Substitutions in a nanobody against a halobacterial DUF3006 protein

The nanobody covered an exposed strand of its target, a DUF3006 family protein from Halobacteria, along with a short helical turn and a loop beside it. The surface mixed hydrophobic side chains with small polar and acidic ones.

Target sequence, possibly one domain of the protein: MSTYTAVVDRIVDGETAVLLLEESDGHDTQLDLPAGDLPTDAQREGAVLTVTLVDGAVTSIQYQPTATHERRESAQKRLDRLSTPLRERNEESADDGAEHDS

Starting nanobody, a VHH of 122 residues: QVQLVESGGGSVQAGGSLRLSCAASGSGLVTEYMGWYRQAPGKQRELVAAIKRDGSTNYADFVKGRFTISRDNAKNTVYLQMNSLKPEDTAVYYCKAVAYWEDNPGEFYFYWGQGTQVTVSS

The two are predicted to dock like this:
Amino acid sequence: MSTYTAVVDRIVDGETAVLLLEESDGHDTQLDLPAGDLPTDAQREGAVLTVTLVDGAVTSIQYQPTATHERRESAQKRLDRLSTPLRERNEESADDGAEHDS
Amino acid sequence: QVQLVESGGGSVQAGGSLRLSCAASGSGLVTEYMGWYRQAPGKQRELVAAIKRDGSTNYADFVKGRFTISRDNAKNTVYLQMNSLKPEDTAVYYCKAVAYWEDNPGEFYFYWGQGTQVTVSS
């Protein structure tokens, strides 16, 4: 019995869910299965799942709503930092006491 | 413990018919859908037909109206009526149930039957 954290990478044609199973060595393994095999609330890109395999066959899939939310928040925070406005780039050495022009 | 009990496989001449049955047992289990997969030697297992609890169906393209899936919700039983059988339909047919326990709908369990041989002679 092997248990994996997985993420829904994409839903192809509304019919096939592509899952990325997170291995303990950091390598992801792709698993494809019908989208209807997922719990209803997990049938979307970015859903986090726990997948259980026995003898290479999937025996259960558990949707993880809290982990899904946490991963979405972390990704949004990273995007927000990469989108830092250009004004912050202009703040060097302006030490003459002048106010920022609005 | 969940058990899937399959019946109805066998040998038939091309153009003939077979009816497969699969009954799921398990106290407190809700079957989200049930269906049939098949696997021929040297090929990957492939969906044949599935039917959801609400009666909606999904058929593989190769079925082309020859097979009809139905279910009896009172018996937790799915049926596959296979008509106009071709030698290409020769395979082991597996029943699948996708189900959850009524107190934990966020976890889906997968159950497979042992498989039943269907052989279609030319």

Residues are numbered sequentially along each chain, without an antibody numbering scheme. Every structure, and every gain, loss or lack of change described here, was estimated by computation rather than measured.

In the starting model, the binder's CDR3 ran along the target strand from V58 to Y63. Binder G106, F108 and F110 made backbone hydrogen bonds to target Y63, I61 and T59 respectively, as neighbouring strands do in a sheet. Binder Y33 and K96 met target D37 in the helical turn. Each round was built on the current lead, the best design up to that point, and compared with it.

Round 1. Y33L replaced a CDR1 tyrosine that lay against target G36 and hydrogen-bonded to D37. Predicted binding was essentially unchanged, and the starting design remained the current lead. The leucine had no hydroxyl to offer and only grazed those target residues, which suggested that the tyrosine's hydrogen bond had contributed little.

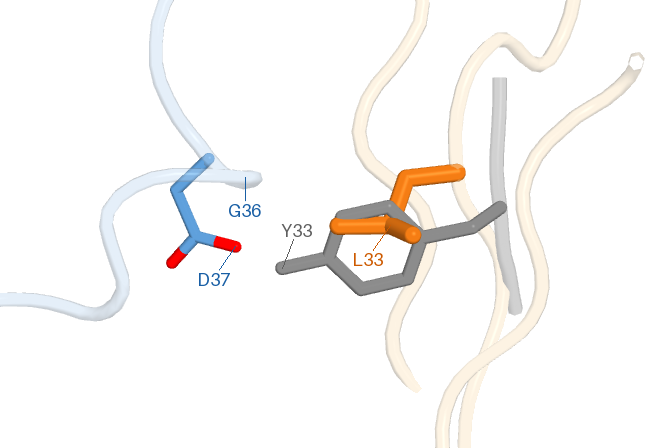
Y33L beside target G36 and D37, with the old side chain in gray, the new one in orange and the target's residues in blue. Each close-up shows one of several predicted models, with close polar atoms joined by dashes; the description keeps to bonds found in a majority of the models.

Round 2. P105G, Y109P and F110D were made together in CDR3. P105 had brushed target P39 and Y109 had rested on S60, while F110 had packed against D37, V58, T59 and I61 and made its backbone bond to T59. Predicted affinity fell sharply, and the substitutions were dropped. The variant could not be placed on the target with confidence, so any explanation is tentative. Proline lacks a backbone NH and fits poorly in a paired strand, aspartate would bring negative charge into a partly hydrophobic site next to target D37, and glycine could loosen the loop. Any of these might have contributed.

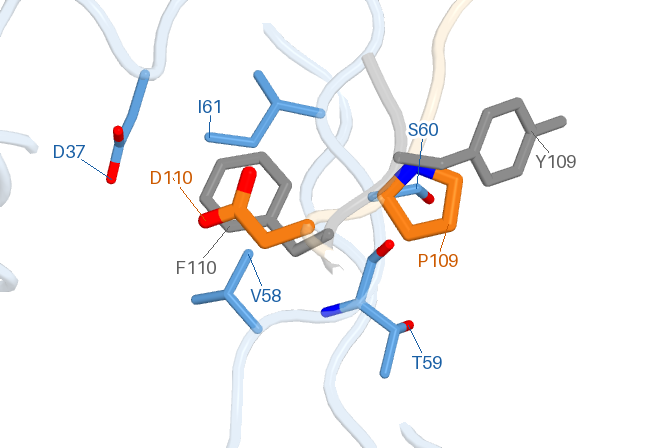
F110D and Y109P, with the variant laid onto the earlier design's pose, near target D37, V58, T59, S60 and I61.

Round 3. E107T changed a CDR3 glutamate that hydrogen-bonded to target S60 and packed against Q62. Computed binding went up, and this variant became the current lead. The threonine kept the Q62 contact but lost the bond to S60, and binder F108 gained contact with target D37. Threonine's branched side chain favors an extended backbone, so it may have steadied the paired strand. Removing a negative charge from a binder facing an acidic target may also have helped.

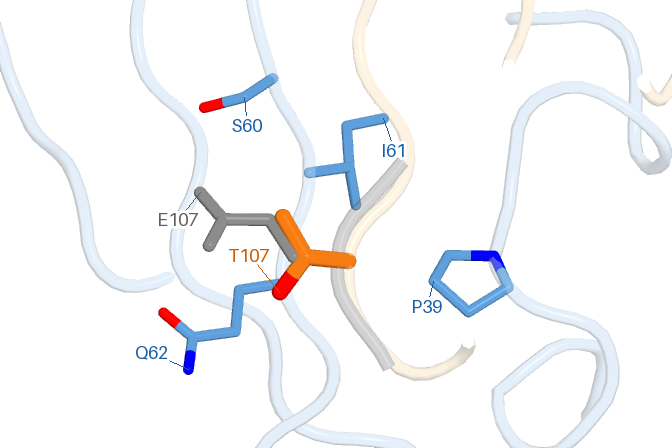
E107T with target P39, S60, I61 and Q62.

Round 4. T107R, F108L and Y109F altered consecutive positions in that strand. T107 had touched target Q62 and Y109 had touched S60, while F108 had covered D37, L38 and P39 and paired with the backbone of I61. The result was a large fall in predicted affinity, and the current lead stood. R107 kept Q62 and added a hydrogen bond to S60, and F109 still rested on S60. L108 retained L38, P39 and the backbone bond but no longer reached D37. Losing the broad aromatic face at 108 or the strand-favoring threonine at 107 could explain the fall, but neither was isolated.

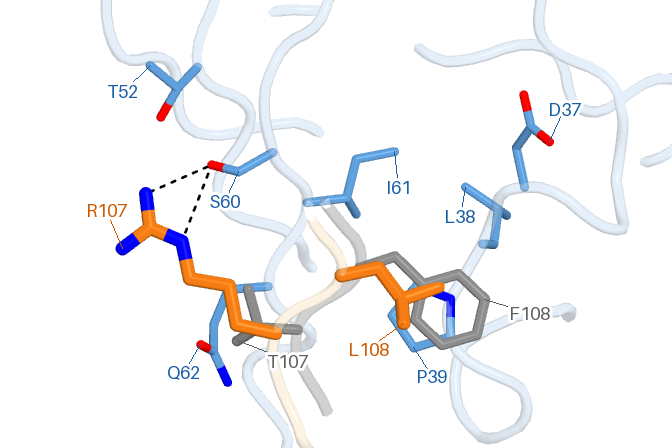
F108L and T107R among target D37, L38, P39, S60, I61 and Q62.

Round 5. F110Y added a hydroxyl to the binder ring that sat against target D37, V58, T59 and I61. Computed binding went down steeply, so the phenylalanine stayed. The tyrosine kept all of those contacts and the backbone bond to T59, and it added a hydrogen bond to the backbone of D37. The contacts therefore did not explain the loss. In this background, the hydroxyl may have cost more to accommodate than its new bond returned.

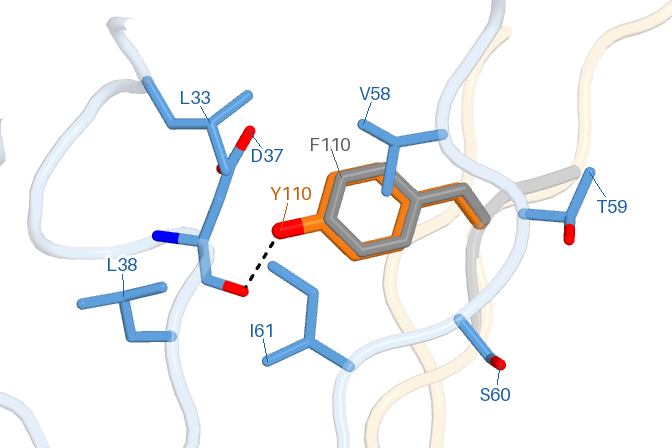
F110Y with target L33, D37, L38, V58, T59, S60 and I61.

Round 6. K96R exchanged one basic residue for another at the base of CDR3, where the lysine formed a salt bridge with target D37. Predicted binding was improved, and R96 joined T107 in the current lead. The arginine made the same salt bridge. Its flat guanidinium group may have met the carboxylate with better geometry in this design, although the contacts themselves showed no difference.

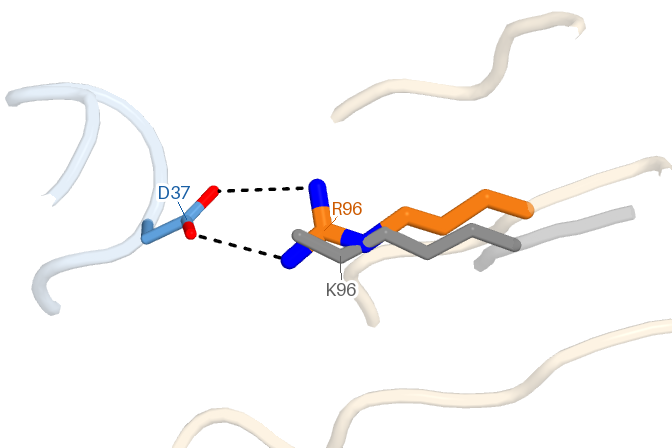
K96R next to target D37.

Round 7. Y33R returned to the CDR1 tyrosine, which still lay on target G36 and hydrogen-bonded to D37. Predicted affinity held level, and the substitution was not adopted. The arginine gave up the G36 contact and formed a salt bridge with D37. Binder R96 already engaged that aspartate, so another positive charge may have had little to add.

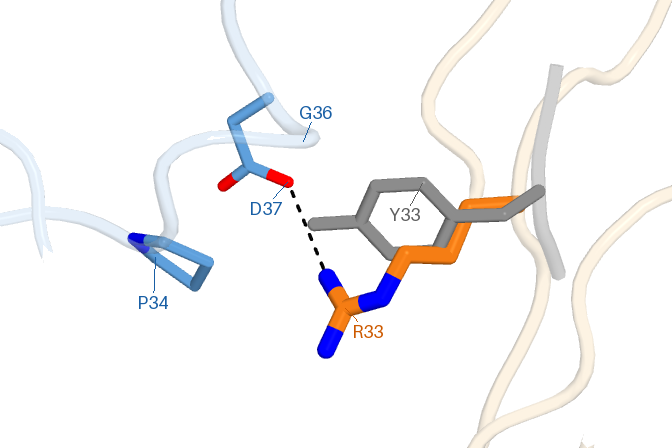
Y33R near target P34, G36 and D37.

Round 8. Y33R was combined with G106N and F108W. Y33 had contacted target G36 and D37, G106 had offered only its backbone bond to Y63, and F108 had covered D37, L38 and P39 while pairing with I61. Predicted affinity rose, and all three substitutions entered the current lead. R33 again formed a salt bridge with D37, N106 added side-chain packing on Y63, and W108 kept the phenylalanine's contacts with a larger ring system. Binder F110 also came to touch target L33. Since Y33R alone had been neutral, the gain probably involved fuller packing at 106 or 108, though the credit could not be divided.

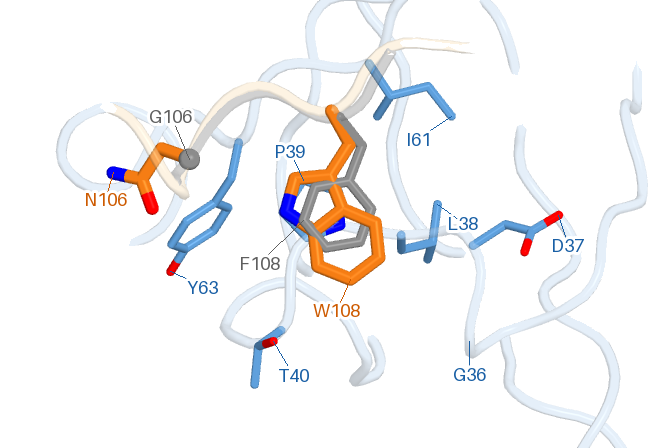
F108W and G106N with target G36, D37, L38, P39, T40, I61 and Y63.

Round 9. K52A shortened a CDR2 lysine that had no lasting contact with the target. Computed binding stayed where it was, and K52 was retained. The alanine made no steady contact either, as would be expected for a position outside the interface.

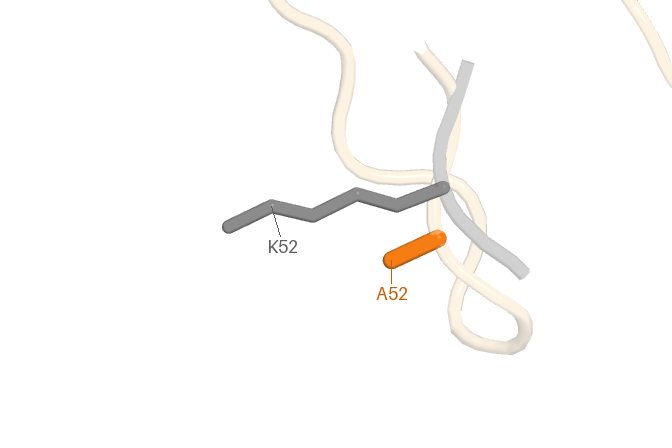
K52A, with no target residue close enough to be drawn.

Round 10. S56G in CDR2 was tried with R96K and W101Y in CDR3. Of the original residues, only R96 had engaged the target consistently, through its salt bridge with D37. Predicted binding was about the same, and the current lead was kept. K96 preserved the salt bridge, G56 and Y101 made no steady contact, and binder R33 picked up packing on target P34. The advantage of arginine in round 6 did not reappear, perhaps because R33 now shared D37 or because the accompanying substitutions masked it.

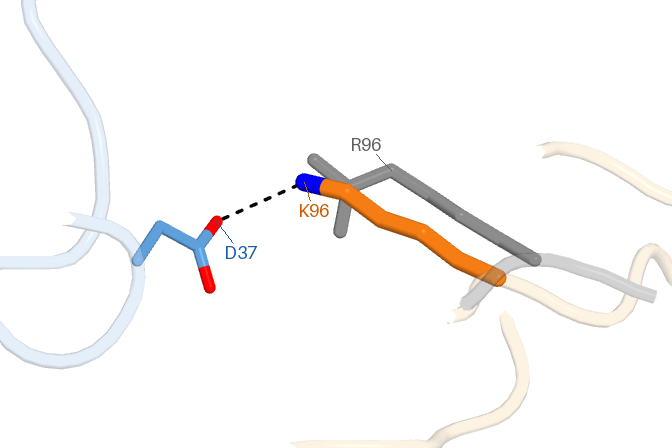
R96K beside target D37.

Round 11. R96D, W108F and F110Y were made together. R96 had been paired with target D37, W108 had covered D37, L38 and P39, and F110 had packed against target L33, D37, V58, T59 and I61. There was no appreciable change in predicted affinity, and none was carried forward. D96 lost steady contact with the target, while F108 kept the tryptophan's contacts. Y110 kept its backbone pairing and hydrogen-bonded to the backbone of D37, but its packing shifted off L33 and D37 and took in S60. The contacts did not explain why a charge reversal and the costly tyrosine of round 5 were tolerated here. Binder R33 may have covered for the lost salt bridge, and the effect of Y110 apparently depended on its surroundings.

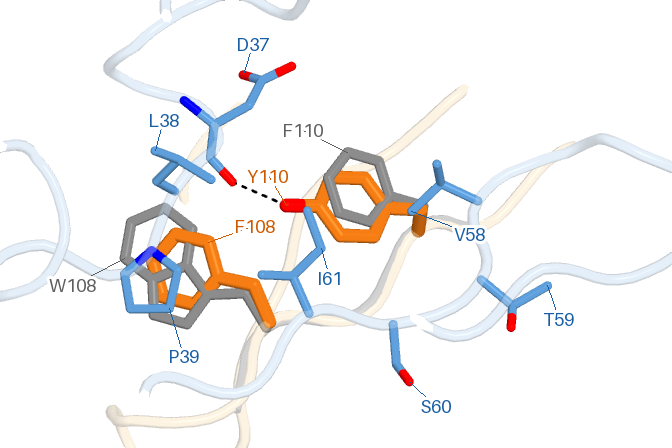
F110Y and W108F against target D37, L38, P39, V58, T59, S60 and I61.

Round 12. R33N, N106S and W108Y replaced the binder's CDR1 salt bridge partner for target D37, the asparagine resting on Y63, and the tryptophan over D37, L38 and P39. Computed binding went neither up nor down to any real extent, leaving the current lead in place. N33 hydrogen-bonded to D37 and to the backbone of G36, and S106 kept its backbone bond but lost the packing on Y63. Y108 held the tryptophan's contacts and added a hydrogen bond to T40. The new polar bonds may have balanced what was lost, or these positions may simply have been tolerant so long as 108 remained aromatic.

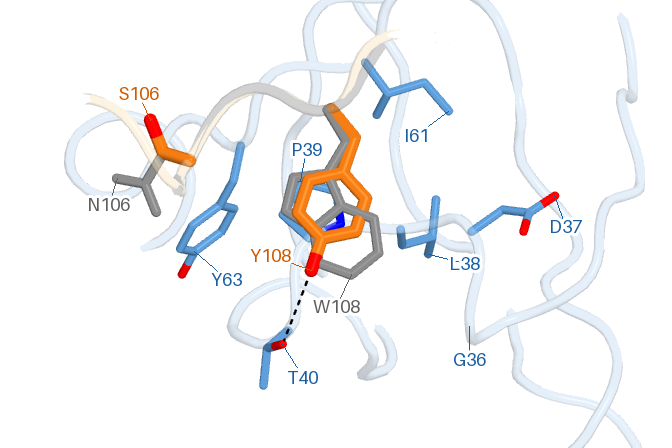
W108Y and N106S with target G36, D37, L38, P39, T40, I61 and Y63.

Round 13. S56G was tested alone, removing a CDR2 side chain that had no steady target contact. Predicted binding was effectively unchanged, and the serine stayed. The glycine also remained out of contact, which agreed with round 9 in suggesting that CDR2 contributed little directly.

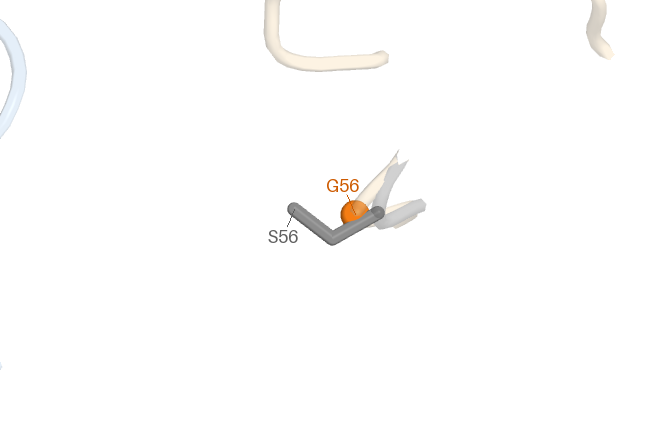
S56G, with no target residue near enough to be shown.

Round 14. P105F put an aromatic ring in place of the CDR3 proline that brushed target P39. Predicted affinity hardly moved, and the proline was kept. The phenylalanine only skimmed P39 and D41, so its extra bulk seemed to find no pocket to fill.

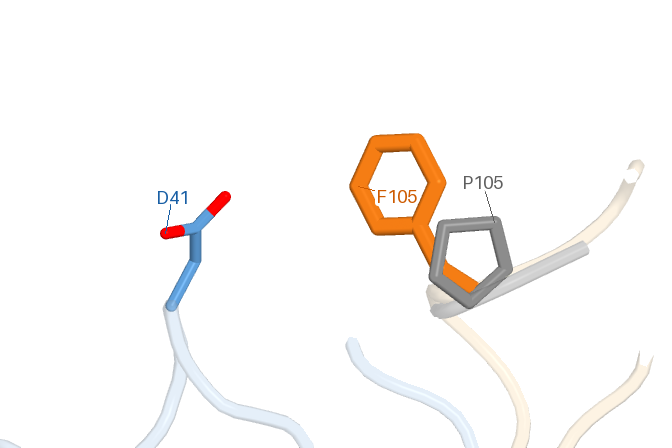
P105F near target D41.

Round 15. N106Q lengthened the binder side chain that lay against target Y63, at a position whose backbone also bonded to that residue. Computed binding was similar to that of the current lead, which kept N106. The glutamine preserved the backbone bond and traded the packing on Y63 for a hydrogen bond to D41, apparently an even exchange.

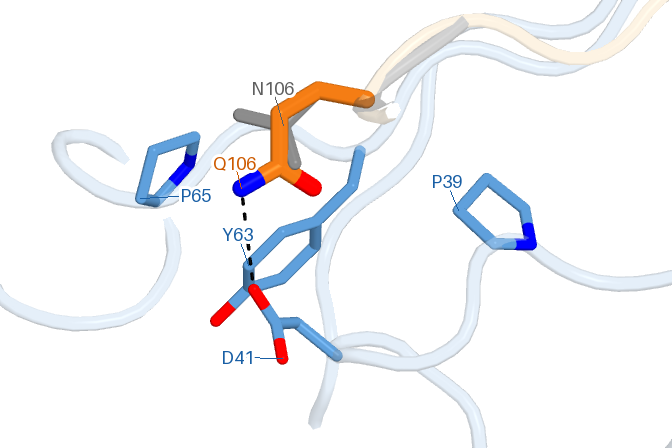
N106Q among target P39, D41, Y63 and P65.

Round 16. N106D swapped the same asparagine, with its packing and backbone bond on target Y63, for an acid of similar shape. Predicted affinity remained about level, and the substitution was set aside. The aspartate kept both interactions but placed its negative charge near target D41. Water at this edge of the interface may have screened the repulsion.

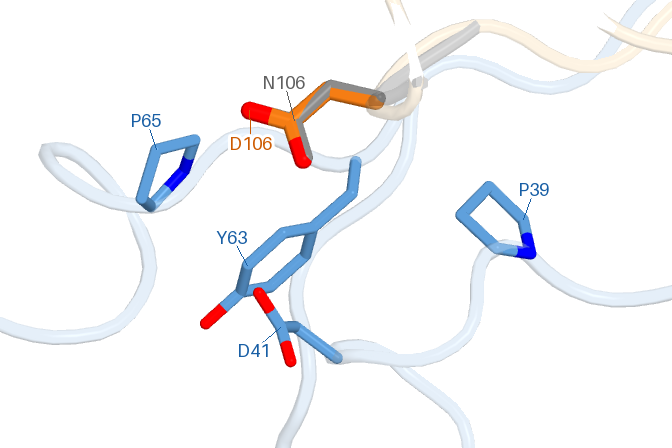
N106D with target P39, D41, Y63 and P65.

Round 17. P105A removed the proline ring that lightly touched target P39. Predicted binding was again much the same, and the current lead was retained. The alanine made an equally faint contact with P39. Together with round 14, this suggested that neither the proline's rigidity nor the size of the side chain mattered much here.

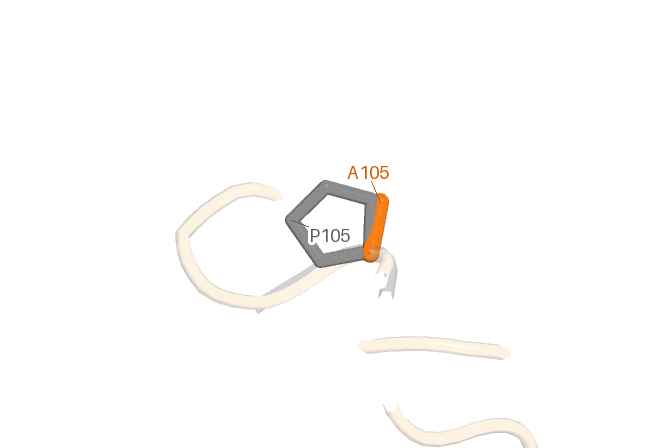
P105A, with no target residue within drawing range.

The best design overall came from round 8 and carried Y33R, K96R, G106N, E107T and F108W. Its predicted binding was greatly improved over the start, and its interface was modelled with confidence.

Final sequence: QVQLVESGGGSVQAGGSLRLSCAASGSGLVTERMGWYRQAPGKQRELVAAIKRDGSTNYADFVKGRFTISRDNAKNTVYLQMNSLKPEDTAVYYCRAVAYWEDNPNTWYFYWGQGTQVTVSS

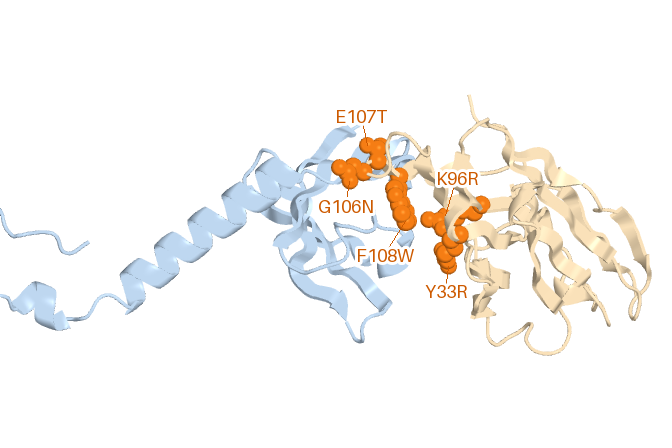
The whole final complex, with the target in pale blue, the binder in pale orange and the side chains that differ from the start as orange spheres.

For this target, the predictions favored a CDR3 strand whose backbone at 106, 108 and 110 paired with target Y63, I61 and T59. Along it they favored threonine at 107 against Q62, an aromatic residue at 108 over D37, L38 and P39, and phenylalanine at 110 against target L33, D37, V58, T59 and I61. Tryptophan held 108 in the best design, though phenylalanine and tyrosine were accepted in combinations, and Y109 rested on S60 throughout the line of leads. Target D37 was met by binder R33 and R96, with V98 packed against it, but either arginine could be replaced in a variant that kept the other. Position 106 accepted several polar side chains, and the substitutions tried at 33, 52, 56, 101 and 105 left room for variety.

The predictions argued against the combination that put proline at 109 and an acid at 110, and against the one that put arginine at 107 and leucine at 108. Tyrosine at 110 was a risk, costly alone and tolerated only in a different background. An added hydrogen bond or salt bridge was no reliable sign of better predicted affinity, so keeping the paired strand and its aromatic packing appeared to be the safer priority.